# Editing a minibinder against a Bacteroidota oxidase-like protein

The surface this binder covers is a stretch of beta strands bordered by loops and short helical segments, with a mix of aromatic, aliphatic, polar and charged side chains. It belongs to a Bacteroidota protein containing a putative pyridoxamine 5'-phosphate oxidase domain.

The target sequence: MTESLHTDPDFSFLGKKIMEINSAIFKAEADQLLLPNNVISTLRVDVNGNIWFFSSCQKNVTPIYVTDFYSRLDYFNKEKSTRITVFGPAQIIPEMEAPDFVFGNVPQSLAERQVLLIRFKIEKAECYNLGRDEDDPWLQKLKANFQYWLFTGSGETRKLTFDLTK

The starting design, a helical minibinder of 80 residues: MMTEEEVIGQLRKLFGIYLGLQEKLEDALKAGDYALAEEIKKEIAIVNGEMSPLFDLARRLRRRRRRRRRRRRRRRRRRR

The predicted pose of the binder on its target:
């Protein structure tokens, strides 16, 4: 008998995997936020399934009329062949709610950019290249808590898709 | 223990380090130097681990300051 004291969010195992990879390619469906260098590093995955990270854009690209938009984060560790893509709405956090440090001095190489704090809510996940061990404990816990679909391609390619909206 | 100003100051320092590492990571990935990229990711993970609890603390301290502002508004009503 090893009942956890209190474990509300089903996201803890997915969050741990995301934090292990950490770096991702961020793709927003709002074209005005597309950047040449869209690599981000994950600050945190919280208990409610939100991913927090900083992103940058050119200072002159936006008046920010669109602060909520659908997006994706592609997490990929080439050395371990682990690939996780998450999908969901992203929100640019207003200056009033962000710590003041986001708007402080920046290195010269970033002088013509602004840095945004983004909260991304995970709604769907696609996990790829799971051919070595489909019985990985973290995947089994996701399967137990969420609706999922398995697609098996040619060779070793497999994709598990999870609906994480609960 | 830490004041909001102290938390923000520490976050600003760590954020500067983070931005430098993020730029180096982007360069390593563009160059295809995946061994270097993995080392930089480890450094970023350390900095993120230090920033994350301070970020949460800053948000909590901001909420407490907002509550104090509501108390000051109630005292202003008494002056009239």
């Amino acid at each position: 008998m090893t009942e956890s004291l209190h474990t509300d969010p089903d996201f803890s195992f997915l969050g741990k995997k995301i934090m292990e990879i950490n770096s991702a390619i961020f793709k927003a469906e709002a074209d005005q936020l597309l950047l040449p260098n869209n690599v981000i590093s994950t600050l945190r995955v919280d208990v409610n399934g939100n991913i927090w990270f900083f992103s940058s854009c050119q200072k002159n690209v936006t008046p920010i009329y669109v602060t909520d938009f659908y997006s994706r984060l592609d997490y990929f560790n080439k050395e371990k062949s682990t690939r996780i893509t998450v999908f969901g709405p992203a929100q640019i956090i207003p200056e009033m709610e962000a710590p003041d440090f986001v708007f402080g001095n920046v290195p010269q190489s970033l002088a013509e950019r602004q840095v945004l704090l983004i909260r991304f809510k995970i709604e769907k996940a696609e996990c790829y290249n799971l051919g070595r061990d489909e019985d990985d404990p973290w995947l089994q816990k996701l399967k137990a808590n969420f609706q999922y679909w398995l697609f098996t391609g040619s060779g070793e390619t497999r994709k598990l898709t999870f609906d994480l909206t609960k | 223990m830490m004041t909001e100003e102290e938390v923000i100051g520490q976050l600003r320092k760590l954020f500067g380090i983070y931005l430098g590492l993020q730029e180096k990571l982007e360069d390593a990935l563009k160059a295809g130097d995946y061994a270097l990229a993995e080392e930089i990711k480890k450094e970023i993970a350390i900095v993120n681990g230090e920033m994350s609890p301070l970020f949460d603390l800053a948000r909590r301290l901001r909420r407490r300051r907002r509550r104090r502002r509501r108390r000051r508004r109630r005292r202003r009503r008494r002056r009239r």

All the structures and binding effects here come from computation, and none from measurement. Each mutant makes one edit to the working design, meaning the best design so far, and is compared with it. At the outset, the binder cannot be placed on the target with confidence.

1. After A45→K, in the binder's second helix, the interface is predicted to be about as stable as before. Neither version settles into a reliable position on the target, so there are no contacts to interpret. The starting sequence remains the working design.

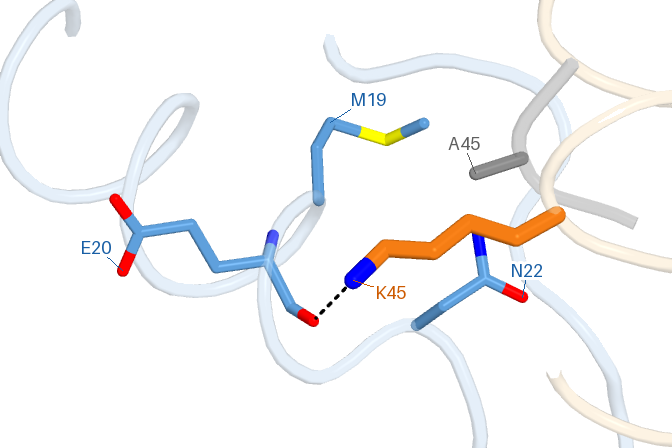
A45→K, with the old side chain in gray, the new one in orange and target residues M19, E20 and N22 in blue. Only one of the repeated predictions is pictured each time, with dashes for its possible hydrogen bonds; some don't hold up in repeat predictions, and the text doesn't count them.

2. Following L11→M, in the first helix, the binder is expected to bind more strongly. The leucine version has no dependable placement, and the methionine makes no consistent contact with the target, so contacts do not explain the gain. M11 joins the working design.

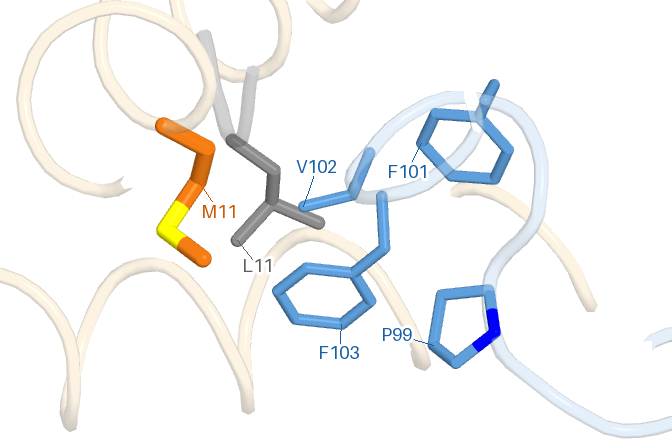
L11→M, shown with target residues P99, F101, V102 and F103.

3. With L19→M in the first helix, modelled binding is about the same. The leucine rests against target L110. Methionine reaches P107 and V115 as well, and binder E23 now meets L110, but the added contacts bring no clear benefit. Either hydrophobic side chain seems to serve, and L19 stays.

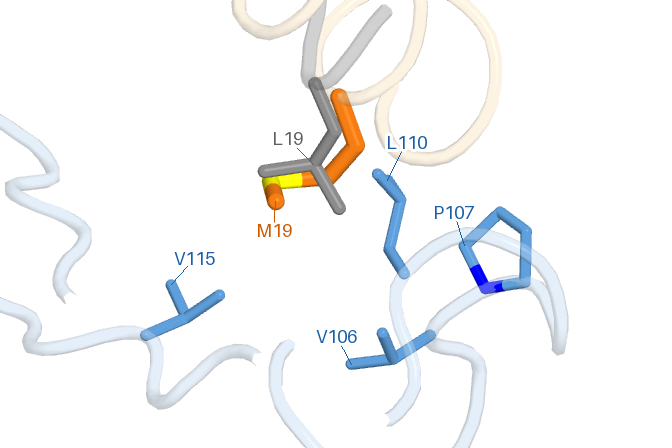
L19→M, shown with target residues V106, P107, L110 and V115.

4. The interface after A45→K, this time made alongside M11, is predicted to be more stable. Alanine touches only target N22, whereas the longer lysine lies against both E20 and N22 and hydrogen-bonds to the E20 backbone. The same edit made no real difference in the first mutant, which suggests that its value depends on the rest of the binder. K45 is carried forward.

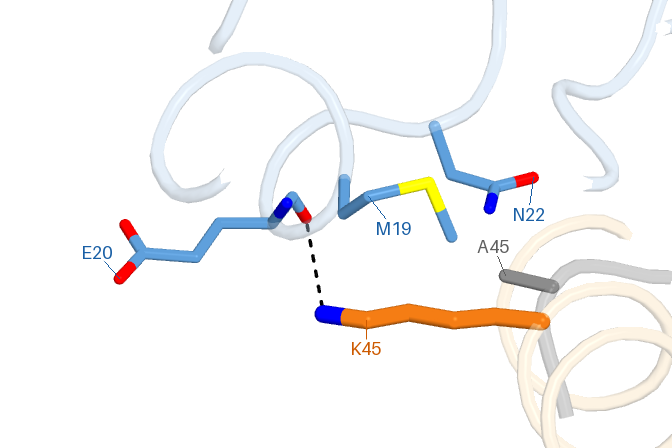
A45→K, shown with target residues M19, E20 and N22.

5. Following M11→I, computed binding is far weaker. In the current working design, M11 packs against target F101, but with isoleucine the binder no longer docks reliably. Both leucine and isoleucine have now fared worse here, so the unbranched, flexible chain of methionine may fit best beside that ring. M11 stays.

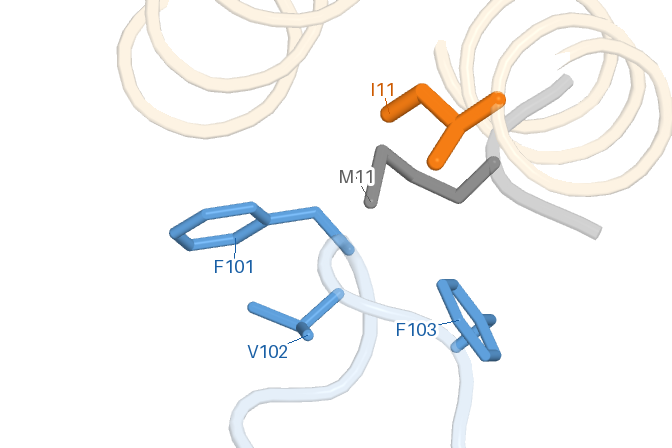
M11→I, shown with target residues F101, V102 and F103.

6. With R66→K in the second helix, the binder is expected to bind about as well as before. Arginine only grazes target M96, and lysine keeps no lasting contact, while elsewhere binder F55 comes against target R44. Position 66 appears to have little to lose, and the edit is not kept.

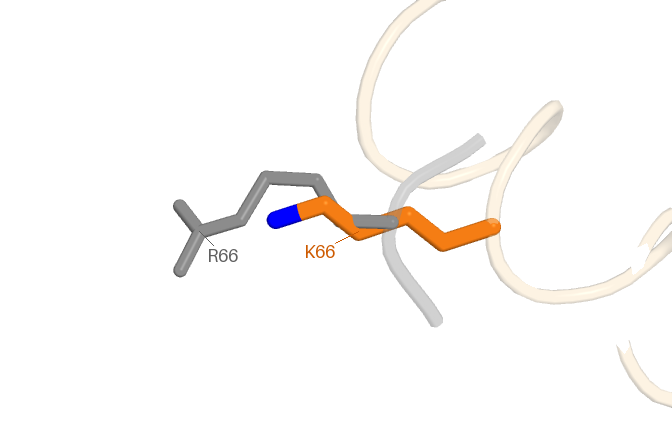
R66→K, with the old binder laid onto the new pose and no target residue near enough to draw.

7. After R66→F, the predicted stability of the interface is essentially unchanged. Phenylalanine also gives up the brush with target M96 and finds no steady partner. Replacing a charge with an aromatic ring to so little effect suggests that this position is peripheral. R66 remains.

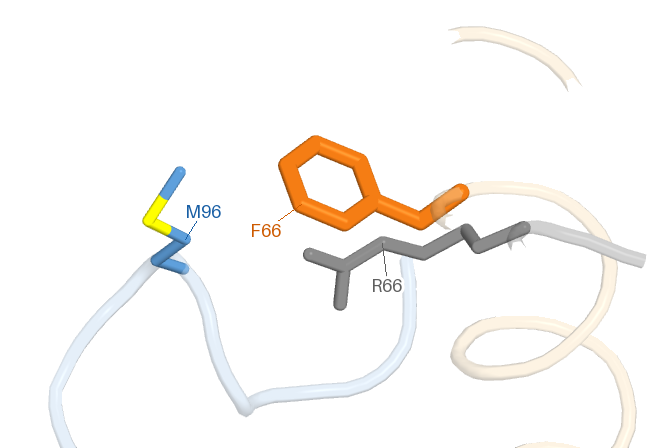
R66→F, shown with target residue M96.

8. Following E23→W, in the first helix, the binder is modelled to bind about as strongly as before. Glutamate lies against target L110, while tryptophan leans on target R113 instead. One contact seems to be traded for another of similar worth, and the working design keeps E23.

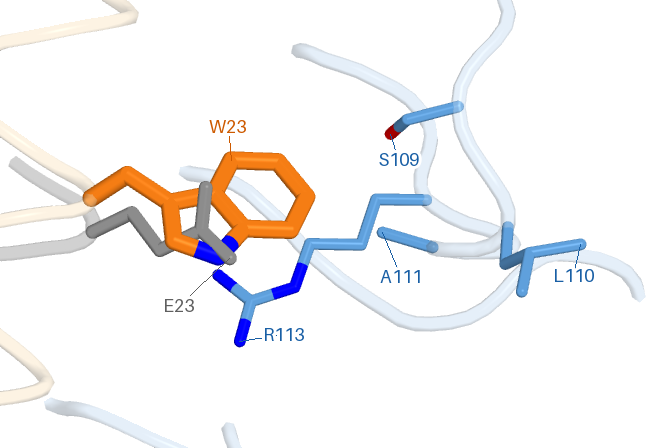
E23→W, shown with target residues S109, L110, A111 and R113.

9. With Y18→L in the first helix, predicted binding is far worse. Tyrosine packs against F54 on a target strand, but the shorter leucine only skims F54 and S41. Binder Q22 moves its hydrogen bond from the target's V39 backbone to S41, and binder L25 replaces L29 against V39. Binder E26 also loses its salt bridge to target R113, and binder E38 ends up near the like-charged target E79. The ring probably helps to seat the whole helix, and Y18 stays.

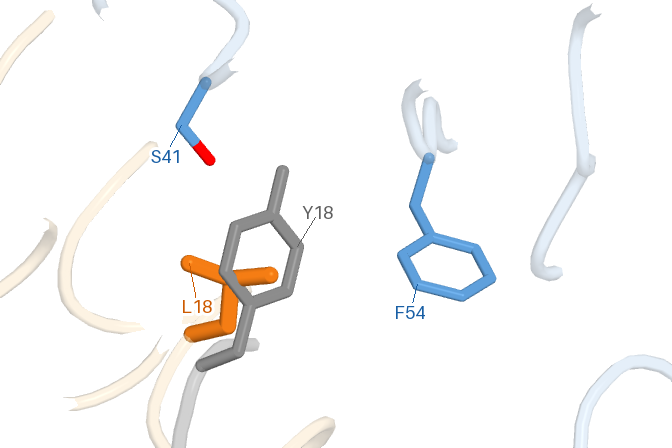
Y18→L, shown with target residues S41 and F54.

10. The interface after R59→D, in the second helix, is computed to be less stable. Arginine lies against target W52, a contact that the short aspartate does not maintain. Binder D56 also stops packing against target R44, which binder F55 now touches. Both length and positive charge suit a tryptophan neighbor, and this edit cannot tell the two apart. R59 is retained.

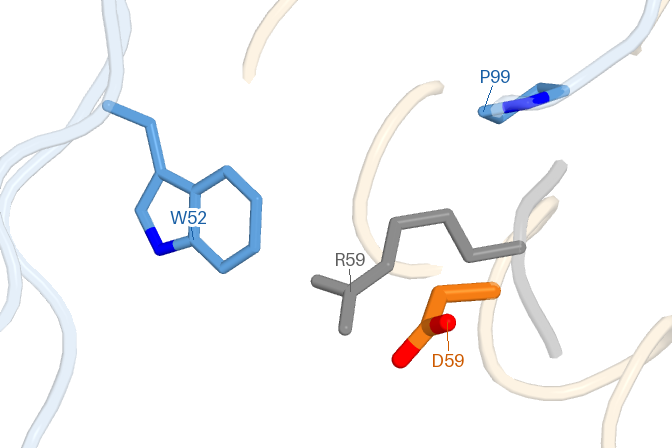
R59→D, shown with target residues W52 and P99.

11. Following K45→D, the binder is expected to bind far more weakly. Lysine packs against target E20 and N22 and bonds to the E20 backbone, whereas the mutant has no trustworthy placement. The aspartate side chain cannot donate that hydrogen bond, and its negative charge may be repelled by E20. The edit is dropped.

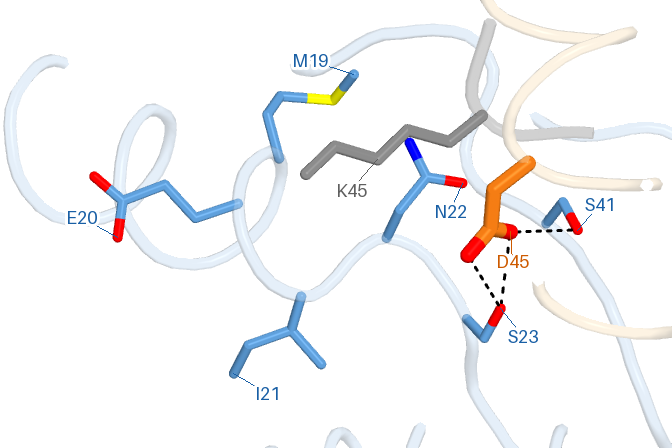
K45→D, shown with target residues M19 through S23 and S41.

12. With K45→S in place, modelled binding is worse. Serine still touches target N22, as alanine did, but loses both interactions with E20. Binder Q22 and L29 also let go of target V39. Since a neutral residue falls short too, lysine probably offers useful reach beyond simply avoiding repulsion. K45 stays.

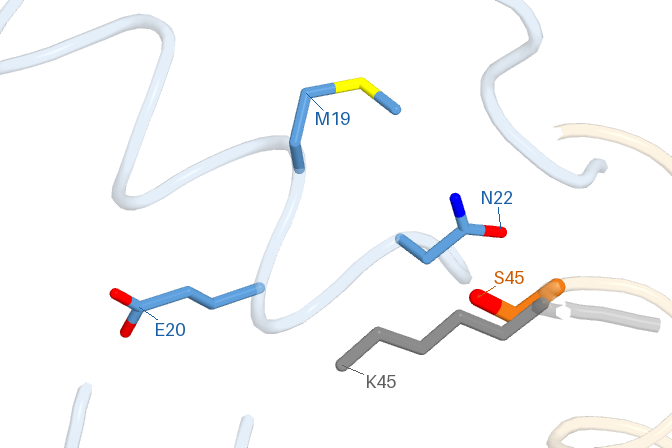
K45→S, shown with target residues M19, E20 and N22.

13. After L19→E, the interface is predicted to be far less stable. Leucine now sits against target L110 and V115, and the glutamate version cannot be positioned with confidence. Methionine was tolerated here, so the likely problem is the cost of pressing a charge against a hydrophobic patch. L19 is kept.

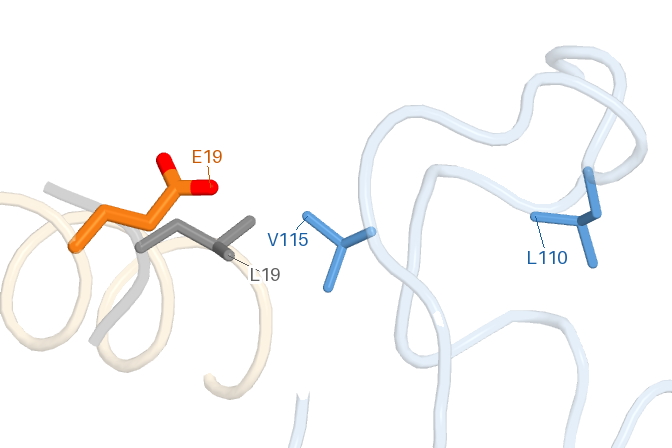
L19→E, shown with target residues L110 and V115.

14. Following E26→S, in the first helix, computed binding is far weaker. Glutamate forms a salt bridge with target R113 and both packs against and hydrogen-bonds to N37. Serine, short and uncharged, holds on to neither. Binder Q22 switches its hydrogen bond from the target's V39 backbone to S41, and binder F55 picks up target R44, but these shifts apparently cannot replace a polar anchor. E26 remains.

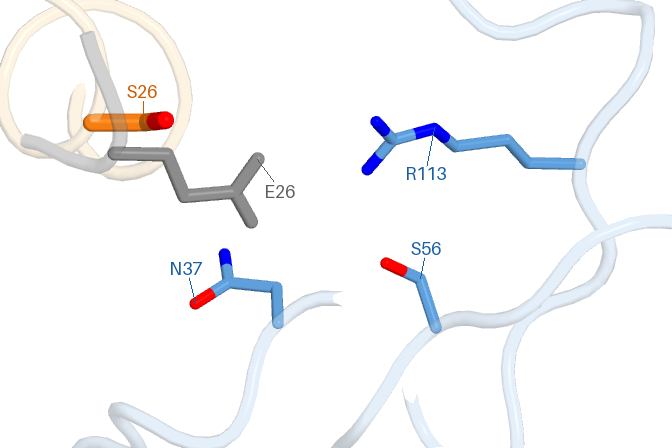
E26→S, shown with target residues N37, S56 and R113.

15. With Y18→W in place, the binder is expected to bind less well. Tryptophan preserves the packing against target F54, and binder R12 gains a backbone hydrogen bond with target N105. However, binder Q22 and L29 lose their contacts with target V39. Taken with the leucine result, this suggests that the site favors a ring, but that a bulkier one nudges the helix out of position. Y18 stays.

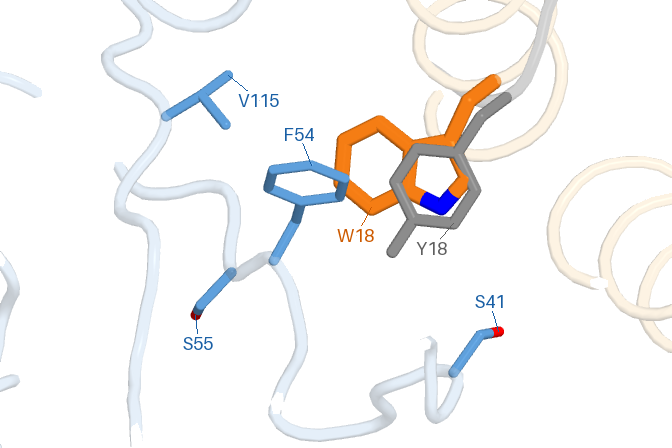
Y18→W, shown with target residues S41, F54, S55 and V115.

16. The interface after F55→R, in the second helix, is modelled as far less stable. Phenylalanine nestles among target L43, W52, F101 and L117, while the arginine mutant finds no convincing position. This hydrophobic pocket probably offers a charged group little in return for the water it must shed. F55 is retained.

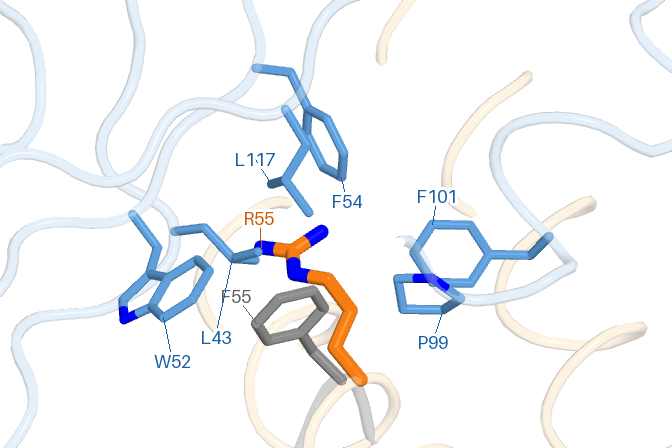
F55→R, with the mutant laid onto the earlier design's pose beside target residues L43, W52, F54, P99, F101 and L117.

17. Following N48→M, in the second helix, the binder is predicted to bind far more strongly. Asparagine hydrogen-bonds to the backbone of target T42. Methionine gives up that bond and lies across S41, T42, L43 and F54. Binder M51 also comes against target F54, although binder L19 loses target V115. Broad nonpolar packing over the strands appears to be worth much more than the polar contact it replaces, and M48 joins the working design.

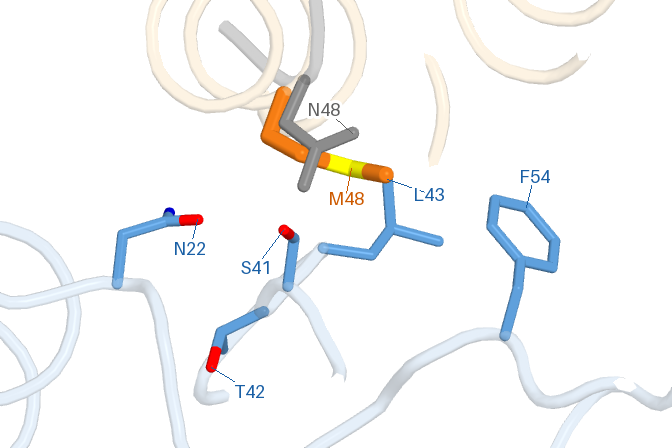
N48→M, shown with target residues N22, S41, T42, L43 and F54.

The best design overall combines L11→M, A45→K and N48→M. It has a confidently modelled interface and is predicted to bind far better than the starting design.

Its sequence: MMTEEEVIGQMRKLFGIYLGLQEKLEDALKAGDYALAEEIKKEIKIVMGEMSPLFDLARRLRRRRRRRRRRRRRRRRRRR

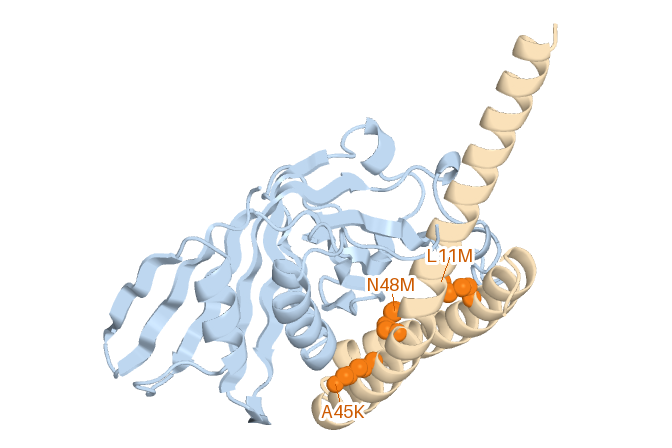
The whole final complex, with the target in pale blue, the binder in pale orange and the side chains that differ from the start as orange spheres.

For this target, the predictions favor a hydrophobic center built from both binder helices. On the second helix, that means phenylalanine at 55 for the pocket around target L43, W52, F101 and L117, and methionine at 48 across the strands. On the first, it means tyrosine at 18 against target F54, methionine at 11 beside F101, and leucine or methionine at 19. Binder F15 and M51 also pack into this center, though no mutant tests them.

Around the center, the predictions favor charged side chains long enough to reach their partners: binder E26 for target R113 and N37, K45 for target E20 and N22, and R59 for target W52. Binder positions 23 and 66 tolerate the edits tried. The changes they disfavor are a charge at 19 or 55, a branched side chain at 11, a smaller aliphatic group or a larger ring at 18, and short side chains at 26, 45 or 59.